# A nanobody against 5-hydroxyisourate hydrolase

Target, 5-hydroxyisourate hydrolase: MSTETTASVSTHILDTSLGRPAEGVAISLSARAGRDARWEALGGSATDADGRCKDLPALPEGTTHVRLDFETEAYFLKPKKQNNQQAEAQQDAPANRDSGASGAFFPEVAITFAVTPGEHYHVPLLLNPFGYSVYRGS

Starting nanobody, numbered sequentially along its chain: QVQLVESGGGLVRPGGSLRLSCAASGSLSGIISMGWYRQAPGKQRELVARIRSNGYTEYADSVKGRFTISRDNAKNAVYLQMNSLKPEDTAVYYCNALVLRDDLEQYWGQGTQVTVSS

Computed backbone of the complex, before any changes:
Amino acid sequence: MSTETTASVSTHILDTSLGRPAEGVAISLSARAGRDARWEALGGSATDADGRCKDLPALPEGTTHVRLDFETEAYFLKPKKQNNQQAEAQQDAPANRDSGASGAFFPEVAITFAVTPGEHYHVPLLLNPFGYSVYRGS
Amino acid sequence: QVQLVESGGGLVRPGGSLRLSCAASGSLSGIISMGWYRQAPGKQRELVARIRSNGYTEYADSVKGRFTISRDNAKNAVYLQMNSLKPEDTAVYYCNALVLRDDLEQYWGQGTQVTVSS
């Protein structure tokens, strides 16, 4: 009989406005054991240059639901590479299109999903300043 | 792996039209979207239009109402109809595909030049 009693989670963030991985996005992972249980914060990590997290904590045995919290405000407020060349005249306008008067329109994204023990869940976030999509991979 | 081949770029006068095509081949399972990005000299690459496997479309604000993305699932191809072209649309246009299996992968074509000038 299988001794595997926990689910596992991975994620990947792609900035679809640029077609590039989203580096340096902080991610927090929470879990709960049952619909009415409180969330347990498990810790977090940040995406690397490929837009992936390698250091997400393992889920506790008995986990039935998972939440990923993506801290996207700092990512959207970072200067883009071309903004670093900006002293350049031609593109400061795009630097403002991903924020309103108060900062990023999506300062965070929170995704909750159910899990089954023994299953793996790859749940990438496709992100741009005005929308996002979340998918379950196989 | 997915290979993407673009066609249809060229020189056109302001106000004119072009239709870009991108055909996908290779291991095509798991494609969740296809679309077009563009990059002008000295500028950052930007999304132009994307169509998801469920048919939903997304456009950059600068092209809404002028460009239309469409898909032919039988040919695994996407098309970008570009009307009312402006000099600001001059760029290399790249086909893009997102493939989600056990990981998310991104694939790019080699690019096709679109030049809008008198």

All structures and binding effects here come from computation, not experiment.

## CDR3 and CDR2

Trial 1 applies Y56G+D102G+L104F to the starting nanobody. Y56 has no steady contact, and D102 grazes target H122 and S138. L104 lies against target H12, L14 and P124, its backbone hydrogen-bonding to target H12 and R52. The variant comes out far behind in the prediction. It has no reliable pose, and the three mutations cannot be judged separately.

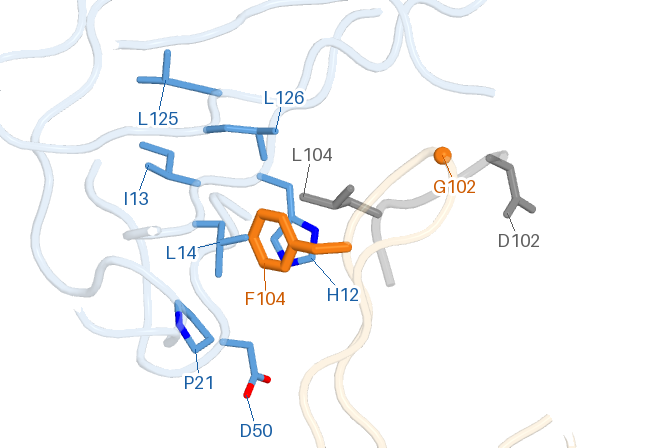
L104F and D102G near target H12, L14 and L126, with old side chains gray, new ones orange and target residues blue. In every panel, a dashed line is a polar contact in that particular model; the discussion ignores those that don't recur across predictions.

Trial 2 is L104E+E105Y+Q106Y. Alongside L104, E105 brushes target R52, while Q106 touches target L14 and G19 and hydrogen-bonds to the G19 backbone. Predicted affinity is far lower, and the binding mode is uncertain. Burying a charge at 104 could be costly, though either tyrosine may contribute.

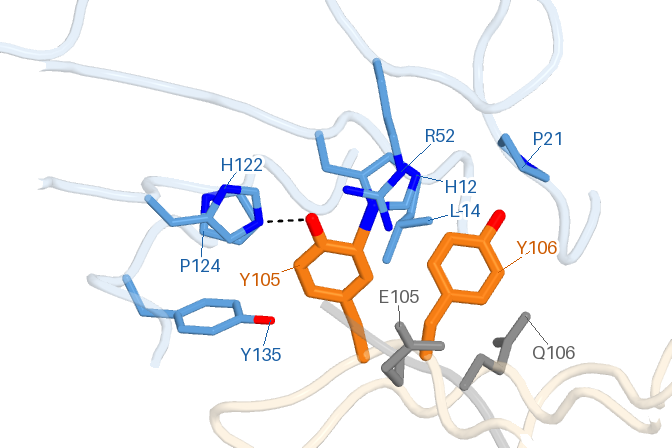
Q106Y and E105Y near target L14, P21 and R52.

Trial 3, L100Q, changes a leucine resting on target P124, Y135 and G137. This is predicted to impair binding severely. No dependable pose emerges, perhaps because an amide is a poor partner for proline and tyrosine rings.

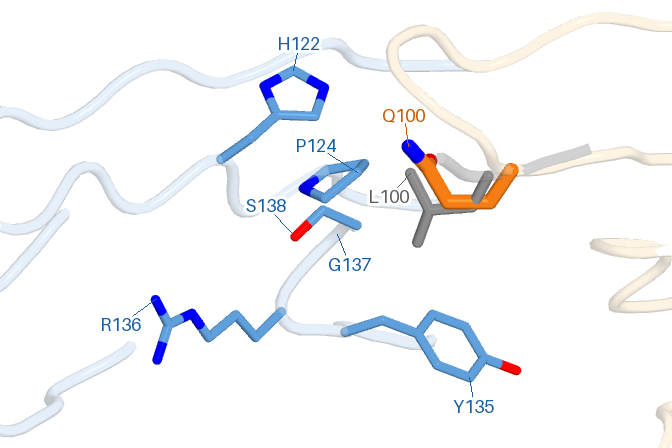
L100Q beside target P124, Y135 and G137.

Trial 4, R52V+L100Y, changes the same leucine along with binder R52, which hydrogen-bonds to target S133. The variant is expected to be a much weaker binder. It docks differently, with V52 against target G19 and Y100 among target H12, L14, P124, L126 and Y135, hydrogen-bonded to H12. Either mutation could have unsettled the original arrangement.

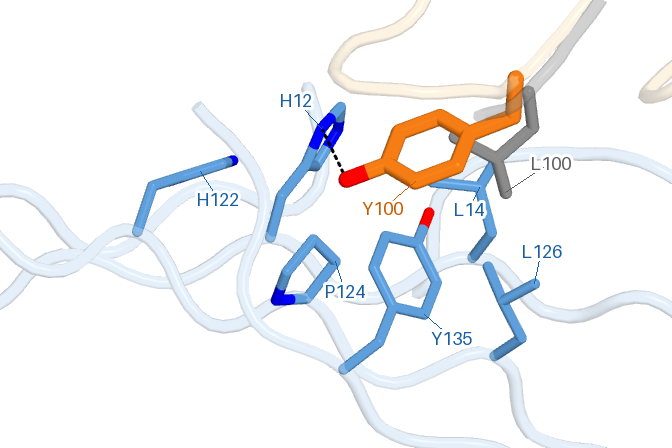
L100Y near target H12, L14 and L126, with the old binder overlaid on the new pose.

Trial 5 makes L104Q alone, at the leucine covering target H12, L14 and P124. It comes out far behind in the prediction, with no trustworthy placement. Glutamine keeps the backbone groups that formed the hydrogen bonds, so the likelier problem is lost hydrophobic contact.

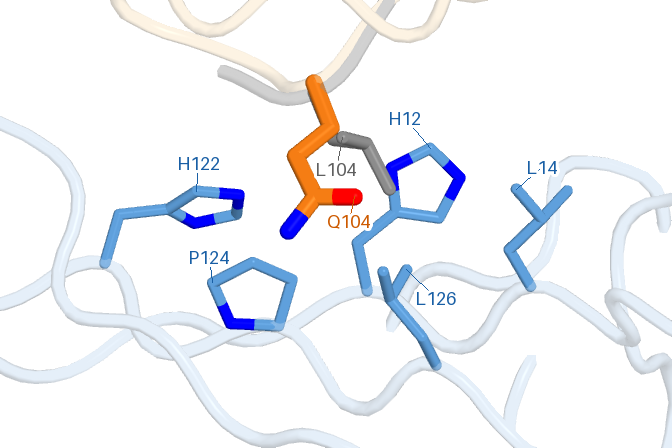
L104Q near target H12, L14 and P124, with the variant overlaid on the earlier pose.

Trial 6 is R101N+Q106T. R101 hydrogen-bonds to target S138 through its backbone, and Q106 reaches target L14 and G19. Predicted affinity is much lower, and the pose is unresolved. Threonine may be too short to reach the G19 backbone, but its effect is not isolated.

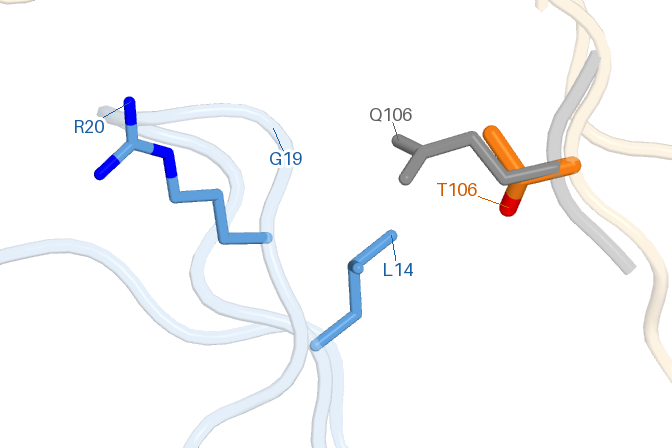
Q106T near target L14, G19 and R20, with the variant overlaid on the earlier pose.

Trial 7, E58Y+Q106T, repeats that threonine and replaces a glutamate hydrogen-bonded to target N128. The pair is predicted to impair binding greatly, again without a credible pose. Suspicion falls on the shared Q106T, although each partner mutation could be harmful itself.

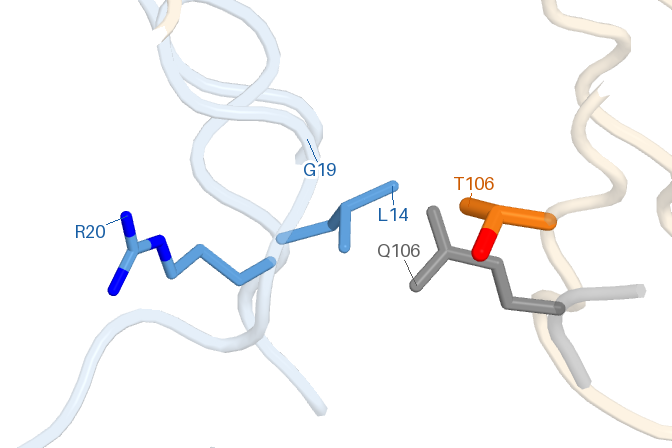
Q106T beside target L14, G19 and R20.

## Around target Y135

Trial 8, I32P, alters a CDR1 residue that leans on target Y135. The variant is expected to be a far weaker binder and cannot be placed reliably. Proline restricts the backbone and removes its amide hydrogen, which may distort the loop.

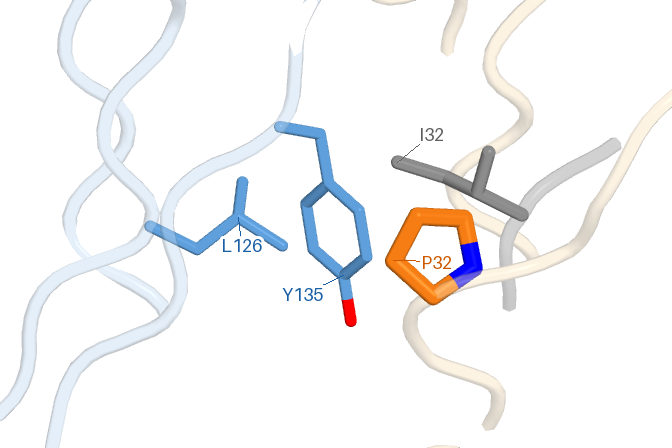
I32P near target L126 and Y135.

Trial 9, R52E, reverses the charge of the binder residue hydrogen-bonded to target S133. It comes out ahead in the prediction and replaces the starting design as the incumbent. E52 keeps the S133 bond and both touches and hydrogen-bonds to target Y135, while Q106 loses some contact with target G19. A carboxylate plausibly suits these two hydroxyl-bearing residues.

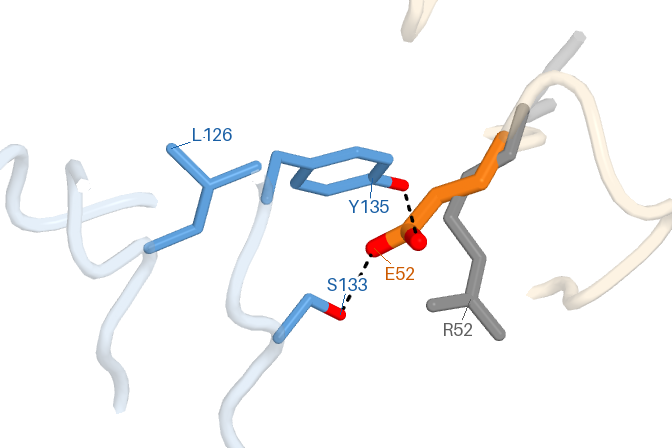
R52E beside target S133 and Y135.

Trial 10, L100F, enlarges the leucine on target P124, Y135 and G137. Predicted affinity is lower than the incumbent's. F100 adds target H122 and R136 to those contacts, and its CDR3 neighbours gain others, but the backbone-to-backbone bond between R101 and target S138 disappears. The ring may fit only by shifting the loop.

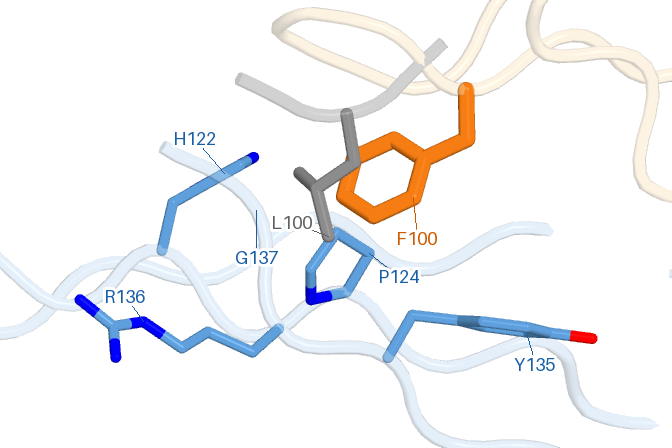
L100F among target H122, P124, Y135 and R136.

## Around target H12 and L126

Trial 11 is Y56G+D102G+L104W. In the incumbent, Y56 has no steady partner, D102 skims target H122 and S138, and L104 touches target H12 and P124. The combination is predicted to improve binding and becomes the incumbent.

W104 spreads across target H12, I13, L14, P21 and L126. Its side chain hydrogen-bonds to the H12 backbone, and its own backbone to target Y135. G102 forms a backbone bond with target S138, and D103 gains contacts with target H12 and H122. G56 stays unengaged, E52 loses both hydrogen bonds, and binder R50 leaves target T16. The indole probably helps by combining a broad surface with a hydrogen-bond donor that phenylalanine lacks. However, trial 1 also lacked R52E, so that comparison does not isolate tryptophan.

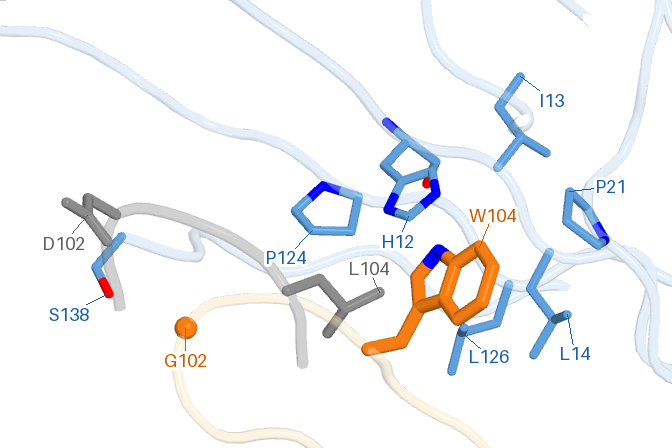
L104W and D102G with target H12, I13, L14, P21, L126 and S138.

Trial 12 is I32W+R101S. At this stage I32 only brushes target L126, and R101 only brushes target S138. The variant is expected to be a stronger binder, and both mutations are carried forward. W32 settles against target L126, as does L100, while S101 grazes target Y135 and G137. Framework Q44 gains a hydrogen bond to the backbone of target K81. Fuller burial of L126 is a plausible reason for the gain.

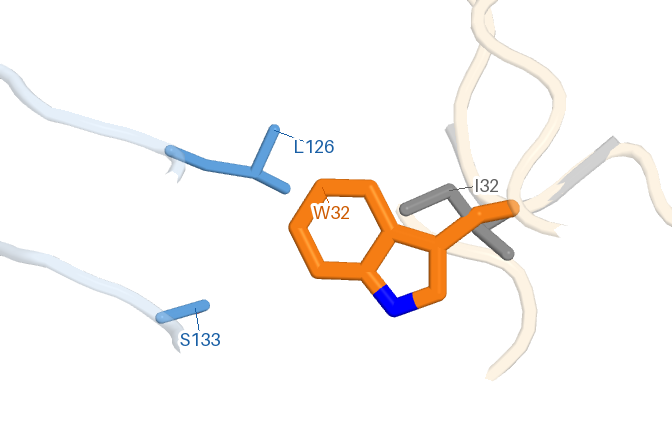
I32W near target L126 and S133.

## Along the CDR3 loop

Trial 13, L98F, changes a leucine bridging target L14 and L126. It comes out far behind the incumbent in the prediction. F98 touches target L14 and T16 but leaves L126. Q44 and R45 lose their bonds to the backbones of target K81 and L18, respectively, and Q106 loses target L14. The rigid ring seems to disturb the fit well beyond its own site.

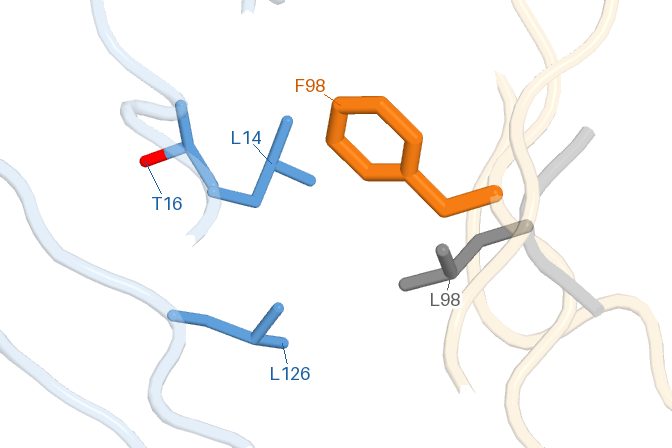
L98F among target L14, T16 and L126.

Trial 14 is L98M+G102L+D103N. L98 spans target L14 and L126, and G102 bonds to the backbone of target S138. D103 hydrogen-bonds to target H12 and H122 and forms a salt bridge with target R52. Predicted affinity is far lower. M98 retains only L14, and L102 touches S138 without the bond. N103 keeps both histidines and gains a backbone bond to target Y135, but being neutral, it loses the salt bridge. Q44 also releases target K81. Any of these losses could matter.

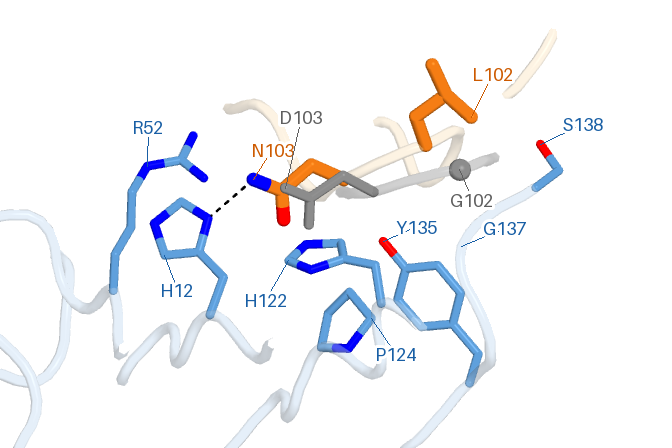
D103N and G102L near target H12, R52, H122 and S138.

Trial 15, L98F+G102E, again changes the leucine on target L14 and L126 and the glycine bonded to target S138. It is predicted to impair binding. F98 again trades L126 for T16, E102 touches S138 without the backbone bond, and Q106 loses contact with target L14 and G19. The contacts do not explain why the setback is smaller than with L98F alone.

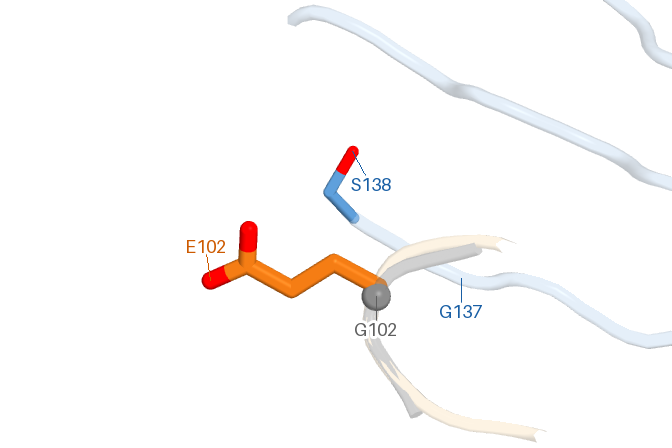
G102E beside target G137 and S138.

Trial 16, L100A+W104Y, shrinks the leucine on target L126 and Y135 and the tryptophan spanning target H12, I13, L14, P21 and L126. The variant is expected to be a weaker binder. A100 keeps only Y135. Y104 hydrogen-bonds to H12 and the I13 backbone but no longer reaches P21, and Q44 loses target K81. Reduced hydrophobic coverage is a likely cause, though neither mutation is isolated.

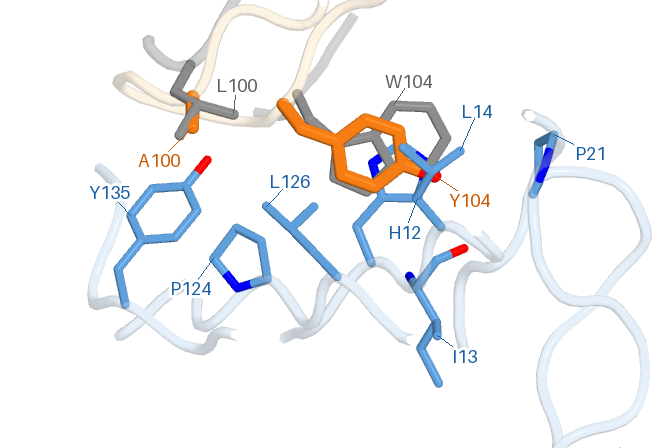
W104Y and L100A near target H12, I13, P21, L126 and Y135.

Trial 17, S101R, restores arginine where serine grazes target Y135 and G137. It comes out about level in the prediction, and the incumbent stays. R101 makes the same faint contacts, while the bond from Q44 to target K81 disappears. Both this side chain and that bond therefore seem minor, which points to I32W as the source of the gain in trial 12.

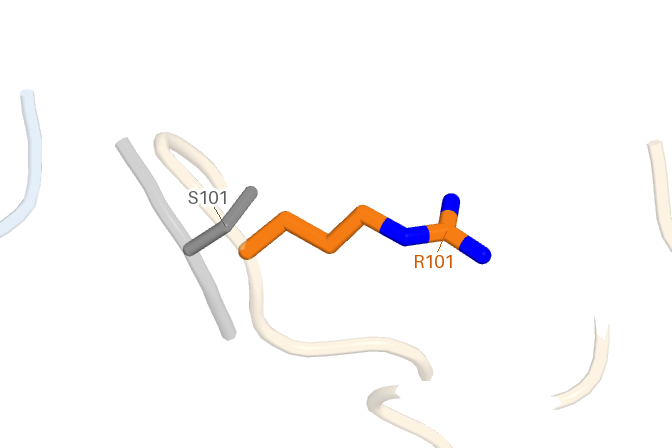
S101R, with no target residue close enough to be drawn.

Trial 18 is L100F+G102E+D103R. L100 touches target L126 and Y135, G102 bonds to target S138, and D103 engages target H12, H122 and R52. Predicted affinity is far lower, with no reliable pose. Arginine at 103 could repel target R52, but both other mutations have also appeared in designs predicted to be weaker.

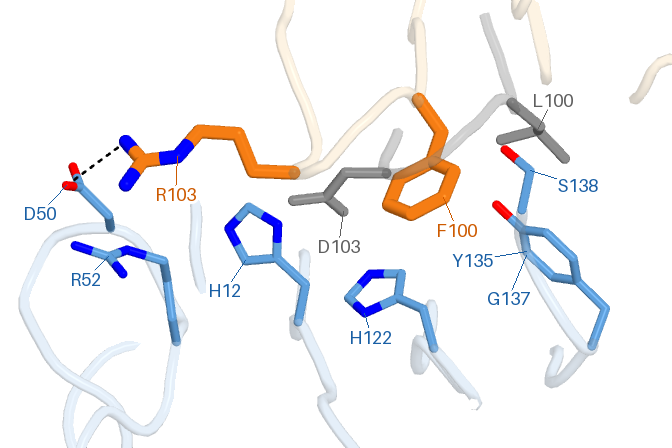
D103R and L100F near target H12, R52, H122 and Y135.

## The whole interface

The best design is the incumbent from trial 12, carrying I32W+R52E+Y56G+R101S+D102G+L104W. It comes out far ahead of the start in the prediction, and its interface is modelled with confidence.

Final nanobody: QVQLVESGGGLVRPGGSLRLSCAASGSLSGIWSMGWYRQAPGKQRELVARIESNGGTEYADSVKGRFTISRDNAKNAVYLQMNSLKPEDTAVYYCNALVLSGDWEQYWGQGTQVTVSS

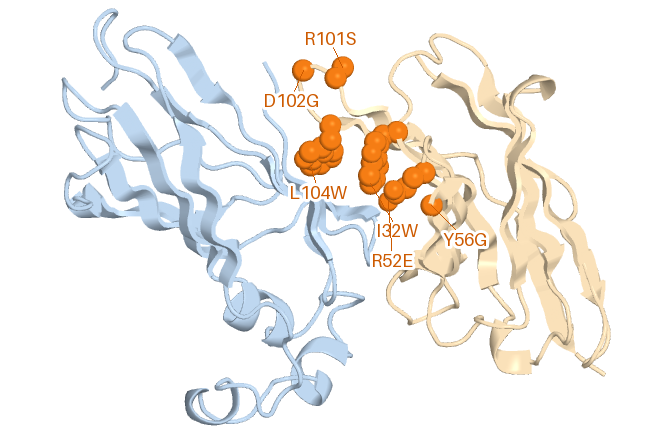
The final complex, with the target pale blue, the binder pale orange and side chains that differ from the start as orange spheres.

The predictions favor well-fitted hydrophobic coverage of target L14, L126 and their neighbours. Binder W104 covers the most ground while hydrogen-bonding to target H12, and W32 adds contact with L126. Leucine is preferred at 98 and 100, where phenylalanine lowers predicted affinity.

Around this core, the predictions favor glycine at 102 for its backbone bond to target S138, aspartate at 103 for target H12, H122 and R52, and glutamine at 106 for target L14 and G19. These preferences rest on combined mutations and are less certain. Glutamate is favored over arginine at binder position 52, although its hydrogen bonds do not persist, and position 101 accepts serine or arginine. Framework Y37, Q44, R45, L47 and W108 hold the target stretch from T16 to G19, partly through backbone hydrogen bonds, and remain untested.

The predictions argue against glutamine at 100 or 104, proline at 32, aromatic bulk at 98 or 100 and, more tentatively, threonine at 106 or loss of the negative charge at 103.